# Nanobody substitutions against a transferrin-binding protein-like target

The target is the transferrin-binding protein-like solute binding protein of Paralysiella testudinis, possibly a single domain of it.

Target sequence: MSYARYGVVKVDGNPIVFAQGNLSTDTPTTGKATYEGLSVHVAGSAAPITGDSRFDVDFGAKKLIGVVGVAGGGIELSADITGNTFSGTHQISGVQTQGAFYGPQAAELSGTYSNKAANYNGAFGAVKQP

Starting nanobody, numbered sequentially along the chain: QVKLEESGGGSVQTGGSLRLTCAASGRVSRLFAVGWFRQAPGKEREFVSGIKTYSGSTGYADSVKGRFTISRDNAKNTVDLQMNSLKPEDTAIYYCAAARSLWFSTEPEDMDYWGQGTQVTVSS

Backbone model:
């Protein structure tokens, strides 16, 4: 990724997930795009695991849906887009997602997710596909 | 790169039951929705039921709600359609279909892969 970075760091022994970078200033307001990339998942005290990520984005409807890969399957994420950011709560699992678009024309996206009841969180980063 | 194979079709009397199975093979990790469509003679292909691969969310056409149940078997990479209380109007060729899009759709044109179909015939 050229505009965003994500990951996990330990703060006083506690894993903290993050996503940051050069925010998009020209995020599209129409059209659809597919993003593909990676993720990191943190469940309880277990070591972080890496996975893939996929996002389908509808800039016209201001919505996105994604999946991050975890052992035994994946976690579906959903969010609404406001300007160059997105946030949402998945209607079934309750997992909360927040993030942003980075680089020119939303070239990249990155963000974090959390589910306090299920005791996990993670981060993801993905690149717009042609 | 993905193959869908249906099985379990056949003939039953009104009120009977059948279980259809769709087996997926090949590059299945990028399939985010799997479902069933049906086509009666002289009619357009119509949505019956679908299941999202990761969330497990299900959807049903109004005409089959309460009678049909879709389920997924992760160990076998199969999706089943249990059809109960069958009626003559359920007579059709049933097709398994799958999509790489994360957006839910009941439209045949939004499906990326199709099986060859299996005949279901319900006699009065």
């Amino acid at each position: 990724m050229s505009y965003a970075r994500y990951g996990v760091v330990k703060v006083d022994g506690n894993p903290i997930v993050f996503a940051q970078g050069n925010l998009s200033t020209d995020t599209p307001t129409t059209g659809k795009a597919t993003y593909e990339g990676l993720s990191v998942h943190v469940a309880g005290s277990a070591a972080p695991i890496t996975g893939d990520s996929r996002f389908d984005v509808d800039f016209g409807a201001k919505k996105l849906i994604g999946v991050v890969g975890v052992a035994g399957g994946g976690i579906e994420l959903s969010a609404d887009i406001t300007g160059n950011t997105f946030s949402g709560t998945h209607q079934i699992s309750g997992v909360q997602t927040q993030g942003a678009f980075y680089g020119p024309q939303a070239a990249e996206l990155s963000g974090t997710y959390s589910n306090k009841a299920a005791n996990y969180n993670g981060a993801f980063g993905a690149v717009k596909q042609p | 790169q993905v193959k869908l194979e249906e099985s379990g079709g056949g003939s039953v009397q009104t009120g009977g039951s059948l279980r259809l199975t769709c087996a997926a093979s090949g590059r299945v990790s990028r399939l985010f929705a799997v479902g069933w469509f049906r086509q009666a003679p002289g009619k357009e292909r119509e949505f019956v039921s679908g299941i999202k691969t990761y969330s497990g969310s299900t959807g049903y056409a109004d005409s089959v709600k309460g009678r049909f149940t879709i389920s997924r078997d992760n160990a076998k990479n199969t999706v089943d359609l249990q059809m109960n209380s069958l009626k003559p109007e359920d007579t059709a060729i049933y097709y398994c279909a799958a999509a790489r899009s994360l957006w839910f759709s009941t439209e045949p044109e939004d499906m990326d892969y199709w099986g060859q179909g299996t005949q279901v015939t319900v006699s009065s």

All structures and binding outcomes here are computer predictions, not measurements.

## Mutant 1

Q: What does Trp103→Ile in CDR3 do to the starting nanobody?

A: Predicted affinity falls sharply, so the starting design remains the parent. Trp103 lies against target Asp56, Val57, Asp58, Lys63, Leu64 and Ile65, whereas the mutant cannot be placed reliably. Isoleucine is probably too small to cover the same stretch of strands.

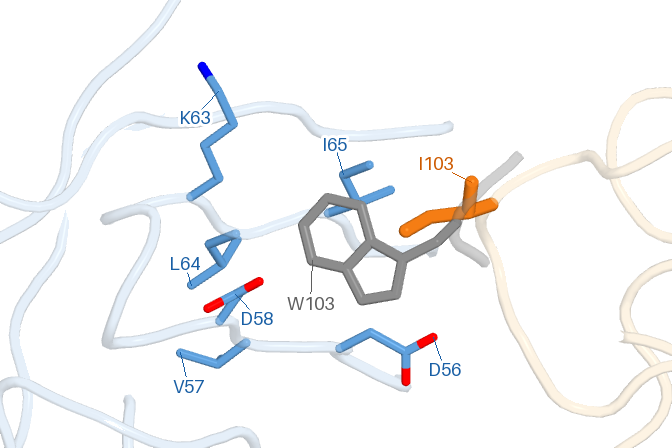
Trp103→Ile near target Asp56, Lys63 and Ile65, with the old side chain gray, the new one orange and target residues blue. Throughout, dashed lines are the polar contacts of just the one model drawn; some don't hold up in repeat predictions, and the text doesn't count them.

## Mutant 2

Q: How does Phe32→Pro/Tyr54→Leu/Ser55→Arg, spanning CDR1 and CDR2, compare with the parent?

A: It ranks far worse, with no dependable binding geometry, and is dropped. In the parent, Phe32 rests on target Arg54 and Val67, Tyr54 on Val67, Gly73 and Gly74, and Ser55 on Glu76. Losing both aromatic rings may matter, but no single substitution can be blamed.

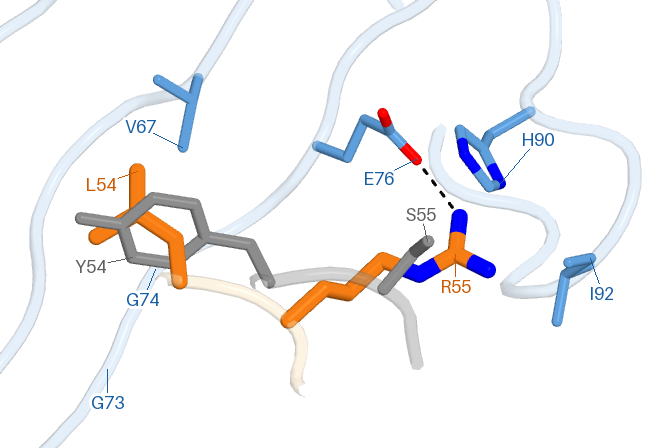
Tyr54→Leu/Ser55→Arg beside target Val67, Gly73, Gly74 and Glu76.

## Mutant 3

Q: What follows from Tyr54→Phe/Trp103→Tyr/Thr106→Phe?

A: The mutant is much less likely to bind, by the model, and the parent stays. Its placement is uncertain. Binder position 54 loses a hydroxyl, position 103 gets a smaller ring, and CDR3 position 106, previously without steady contact, gains bulk. Poorer coverage at 103 would fit mutant 1, though it is not isolated here.

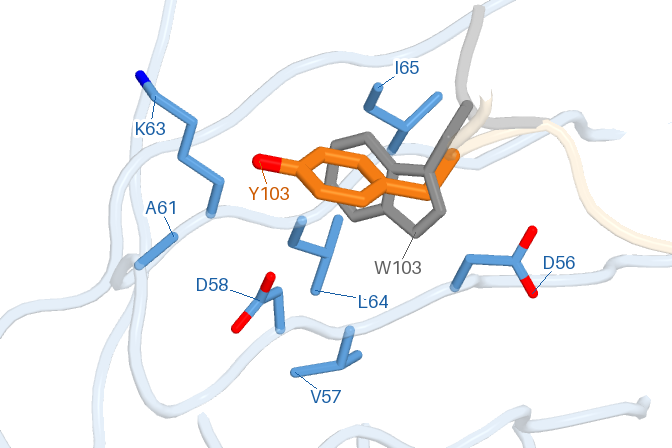
Trp103→Tyr near target Asp56, Asp58, Lys63 and Ile65.

## Mutant 4

Q: What is the effect of Ser55→Phe in CDR2?

A: Predicted affinity is lower, so serine stays. Serine touches target Glu76, and phenylalanine touches Ile75 as well. The wider contact brings no benefit, perhaps because a nonpolar ring is a poor neighbor for a carboxylate.

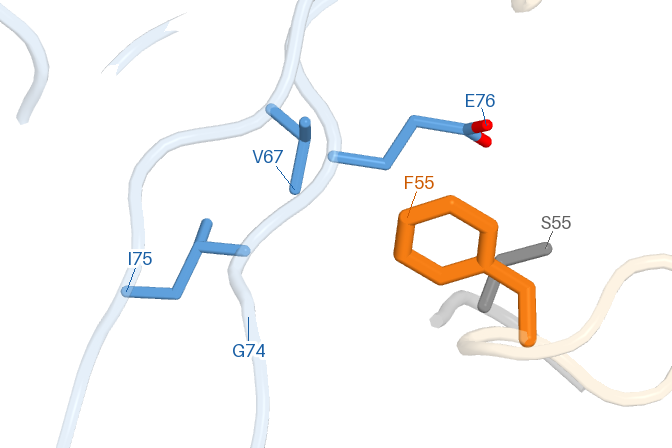
Ser55→Phe beside target Ile75 and Glu76.

## Mutant 5

Q: How does Phe32→Tyr in CDR1 fare?

A: It is predicted to be helpful, and this mutant becomes the parent. Both rings sit against target Arg54 and Val67, so the contacts do not explain the gain. The added hydroxyl may suit the polar surroundings of the arginine.

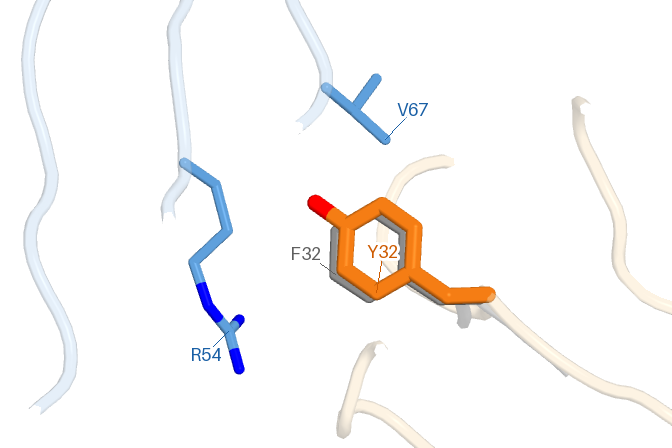
Phe32→Tyr beside target Arg54 and Val67.

## Mutant 6

Q: What does Leu102→Ser do in CDR3?

A: The model finds it very harmful, and leucine is retained. Leu102 nestles among target Arg54, Phe55, Asp56, Ile65, Gly66 and Val67 and hydrogen-bonds through its backbone to Asp56. The mutant has no reliable pose, which suggests that small, polar serine cannot fill this site.

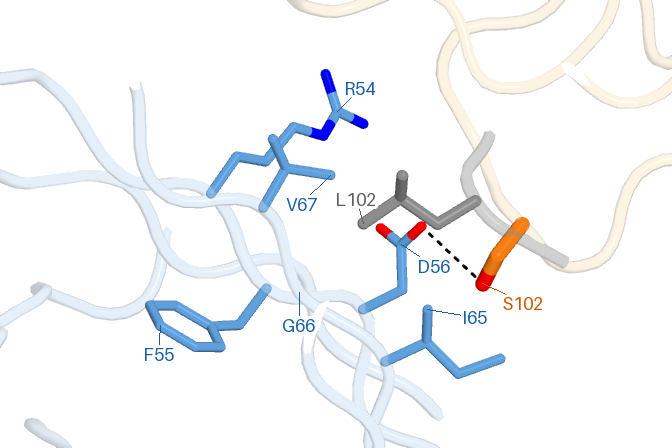
Leu102→Ser among target Arg54, Asp56, Ile65 and Val67.

## Mutant 7

Q: Where does Ala33→Ile/Tyr54→Trp/Ser55→Asp rank against the parent?

A: It ranks far better and becomes the new parent. Trp54 keeps the tyrosine's contacts with target Val67 and Gly74, leaves Gly73 and reaches Glu76. It also forms a hydrogen bond to Glu76 and a backbone-to-backbone one with Gly74. These bonds plausibly drive the gain, although the substitutions are not tested separately.

CDR1 position 33 has no steady target contact before or after, and Asp55 puts a negative charge near target Glu76, which is normally unfavorable. The gain also comes despite Tyr32 losing target Val67, and Trp103 losing target Val57 and Asp58.

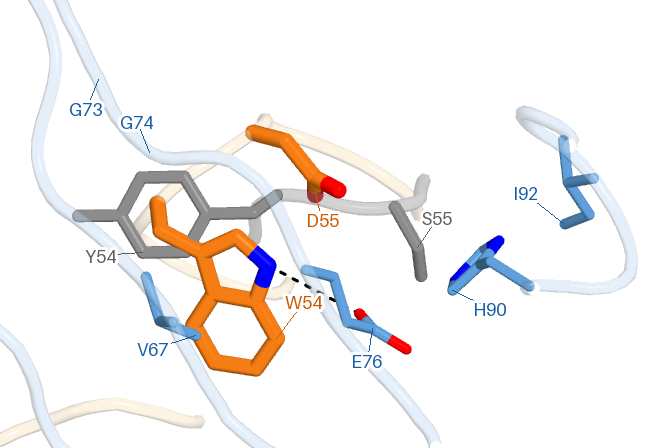
Tyr54→Trp/Ser55→Asp beside target Val67, Gly74 and Glu76.

## Mutant 8

Q: What happens with Tyr32→Phe/Asp55→Asn/Ser101→Met?

A: Predicted affinity drops steeply, and the parent is kept. Phe32 still meets target Arg54. Asn55 removes the like-charge pairing and only grazes target Gly74 and Glu76, while CDR3 position 101 brushes target Arg54 and Asp56 with either side chain. Undoing mutant 5 may contribute, but the contacts do not account for so large a loss.

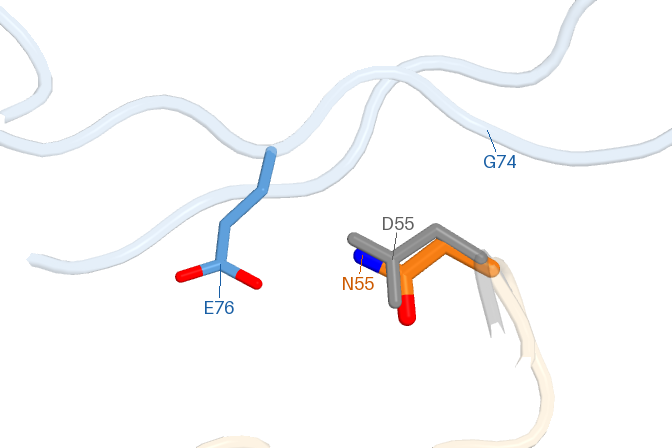
Asp55→Asn near target Gly74 and Glu76.

## Mutant 9

Q: How does the model respond to Arg100→Lys in CDR3?

A: The substitution is predicted to be harmless but brings no gain, so arginine stays. Both residues hydrogen-bond to target Arg54 through their backbone, which probably explains why these basic side chains are interchangeable.

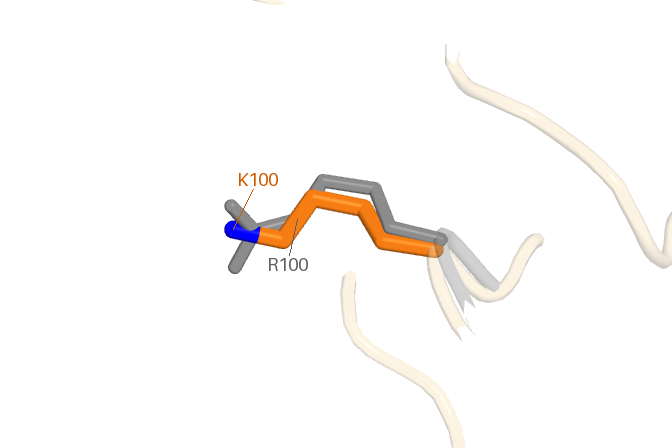
Arg100→Lys, with no target residue close enough to be drawn.

## Mutant 10

Q: What comes of Lys52→Leu in CDR2?

A: Predicted affinity is much lower, so the parent stands. Lys52 forms a salt bridge with target Glu76, whereas leucine makes no steady contact. New packing between binder Arg30 and target Glu36 does not compensate. The positive charge seems important, perhaps also because it offsets nearby binder Asp55.

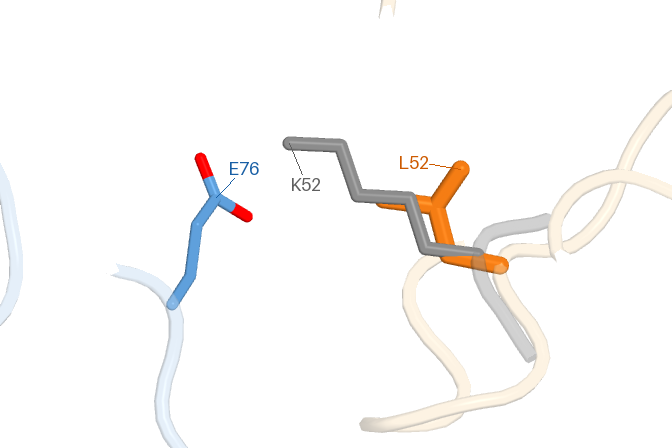
Lys52→Leu near target Glu76.

## Mutant 11

Q: How does Leu102→Ile compare with the parent?

A: It ranks far worse and is discarded. Isoleucine keeps leucine's contacts with target Arg54, Asp56, Ile65, Gly66 and Val67, including the backbone hydrogen bond to Asp56. Elsewhere, Trp103 loses target Lys63, while Arg30 gains packing against target Glu36 and a hydrogen bond to the backbone of target Ser53.

These shifts do not clearly explain the size of the loss. Branching closer to the backbone may disturb the loop. Taken with the serine mutant, this suggests that the site needs leucine's shape as well as its nonpolar bulk.

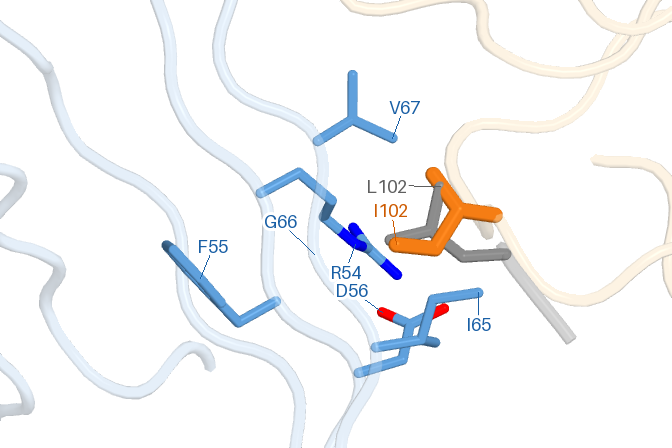
Leu102→Ile among target Arg54, Asp56, Ile65 and Val67.

## Mutant 12

Q: What does Ser57→Ala do in CDR2?

A: Predicted affinity is essentially unchanged, and so serine is kept. Neither residue has a steady target contact, and the hydroxyl appears dispensable.

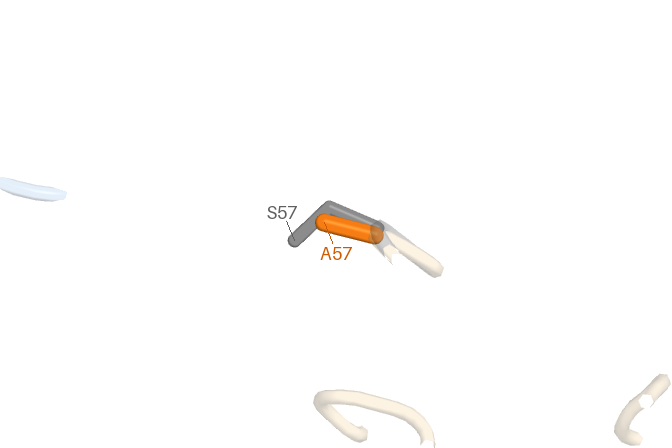
Ser57→Ala, with no target residue near enough to show.

## Mutant 13

Q: What is the result of Thr58→Ala/Ala99→Ser/Arg100→Lys?

A: The mutant ranks about level with the parent and is not adopted. Binder positions 58 in CDR2 and 99 in CDR3 have no steady target contact either way, and Lys100 preserves the backbone bond to target Arg54. Leu102 picks up target Phe55 without evident benefit.

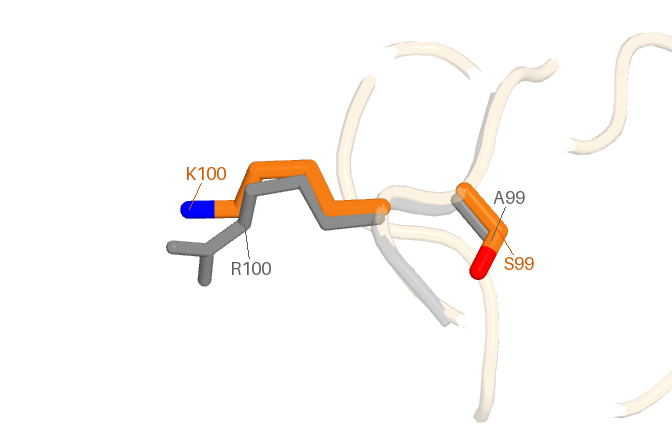
Ala99→Ser/Arg100→Lys, with no target residue within drawing range.

## Mutant 14

Q: How does Arg30→Met/Asp55→Tyr/Ser101→Phe fare?

A: By the model, binding becomes far less likely, and the parent remains. No trustworthy pose emerges. Methionine cannot form the salt bridge that CDR1 Arg30 makes with target Glu36. Bulky rings also arrive at binder position 55, near target Glu76, and position 101, near target Arg54 and Asp56. Lost charge pairing or crowding could be responsible.

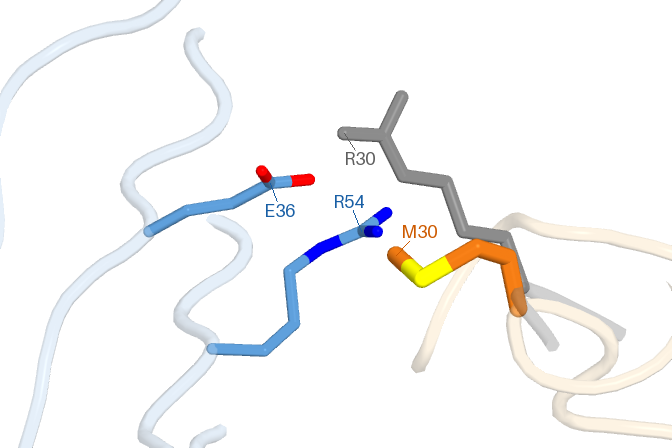
Arg30→Met near target Glu36 and Arg54, with the mutant overlaid on the parent's pose.

## Mutant 15

Q: What is the effect of Met111→Tyr in CDR3?

A: The prediction is neutral, so methionine stays. Neither side chain steadily touches the target, which probably explains why the ring makes little difference.

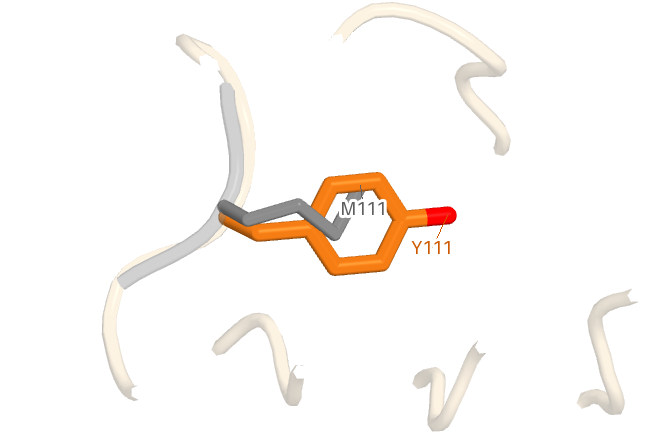
Met111→Tyr, with no target residue close enough to appear.

## Mutant 16

Q: What does Thr58→Ala do on its own?

A: Predicted affinity holds roughly steady, and the parent is retained. Binder position 58 still has no steady target contact. As in mutant 13, Leu102 gains target Phe55, so an extra contact need not mean a better design.

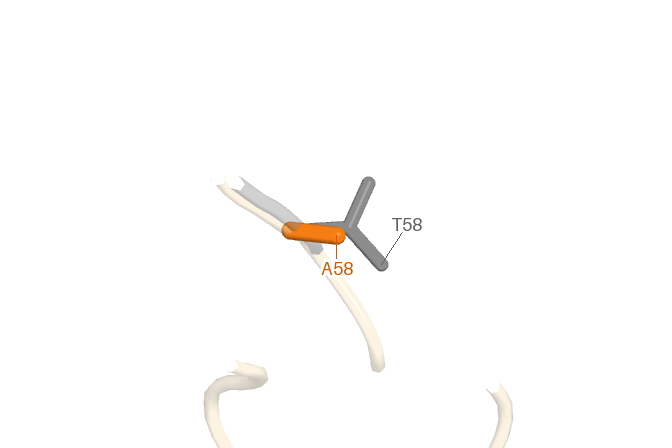
Thr58→Ala, with no target residue nearby to draw.

## What the target wants from a binder

The best design is mutant 7, which carries Phe32→Tyr/Ala33→Ile/Tyr54→Trp/Ser55→Asp. It ranks far better than the start, and its interface is predicted with confidence.

Final sequence: QVKLEESGGGSVQTGGSLRLTCAASGRVSRLYIVGWFRQAPGKEREFVSGIKTWDGSTGYADSVKGRFTISRDNAKNTVDLQMNSLKPEDTAIYYCAAARSLWFSTEPEDMDYWGQGTQVTVSS

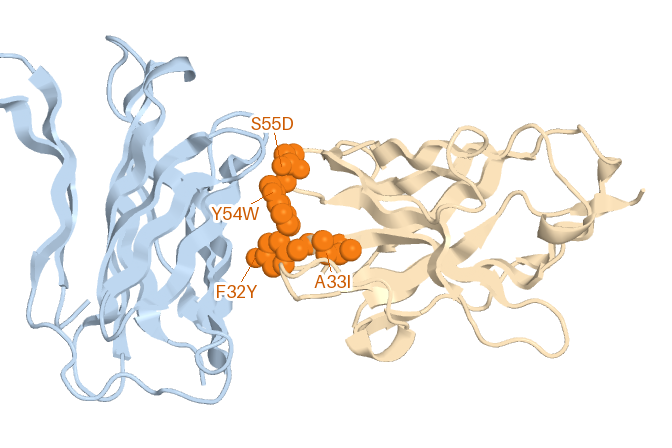
The final complex, with the target pale blue, the binder pale orange and side chains that differ from the start as orange spheres.

In CDR3, the predictions favor leucine at 102, against the target strands bearing Arg54, Asp56, Ile65 and Val67, and the broad ring of tryptophan at 103, over target Asp56 and Lys63 through Ile65. They also favor tyrosine over phenylalanine at binder position 32, beside target Arg54.

The target's glutamates appear to want positive partners: binder Lys52 for Glu76 and, less certainly, binder Arg30 for Glu36. Binder Trp54, which hydrogen-bonds to target Gly74 and Glu76, is favored together with Ile33 and Asp55, though their separate contributions are unknown.

The modelled outcomes argue against serine or isoleucine at binder position 102, a smaller side chain at 103, loss of the charge at 52 and phenylalanine at 55. Binder position 100 accepts arginine or lysine, and the substitutions tried at 57, 58, 99 and 111 make little predicted difference.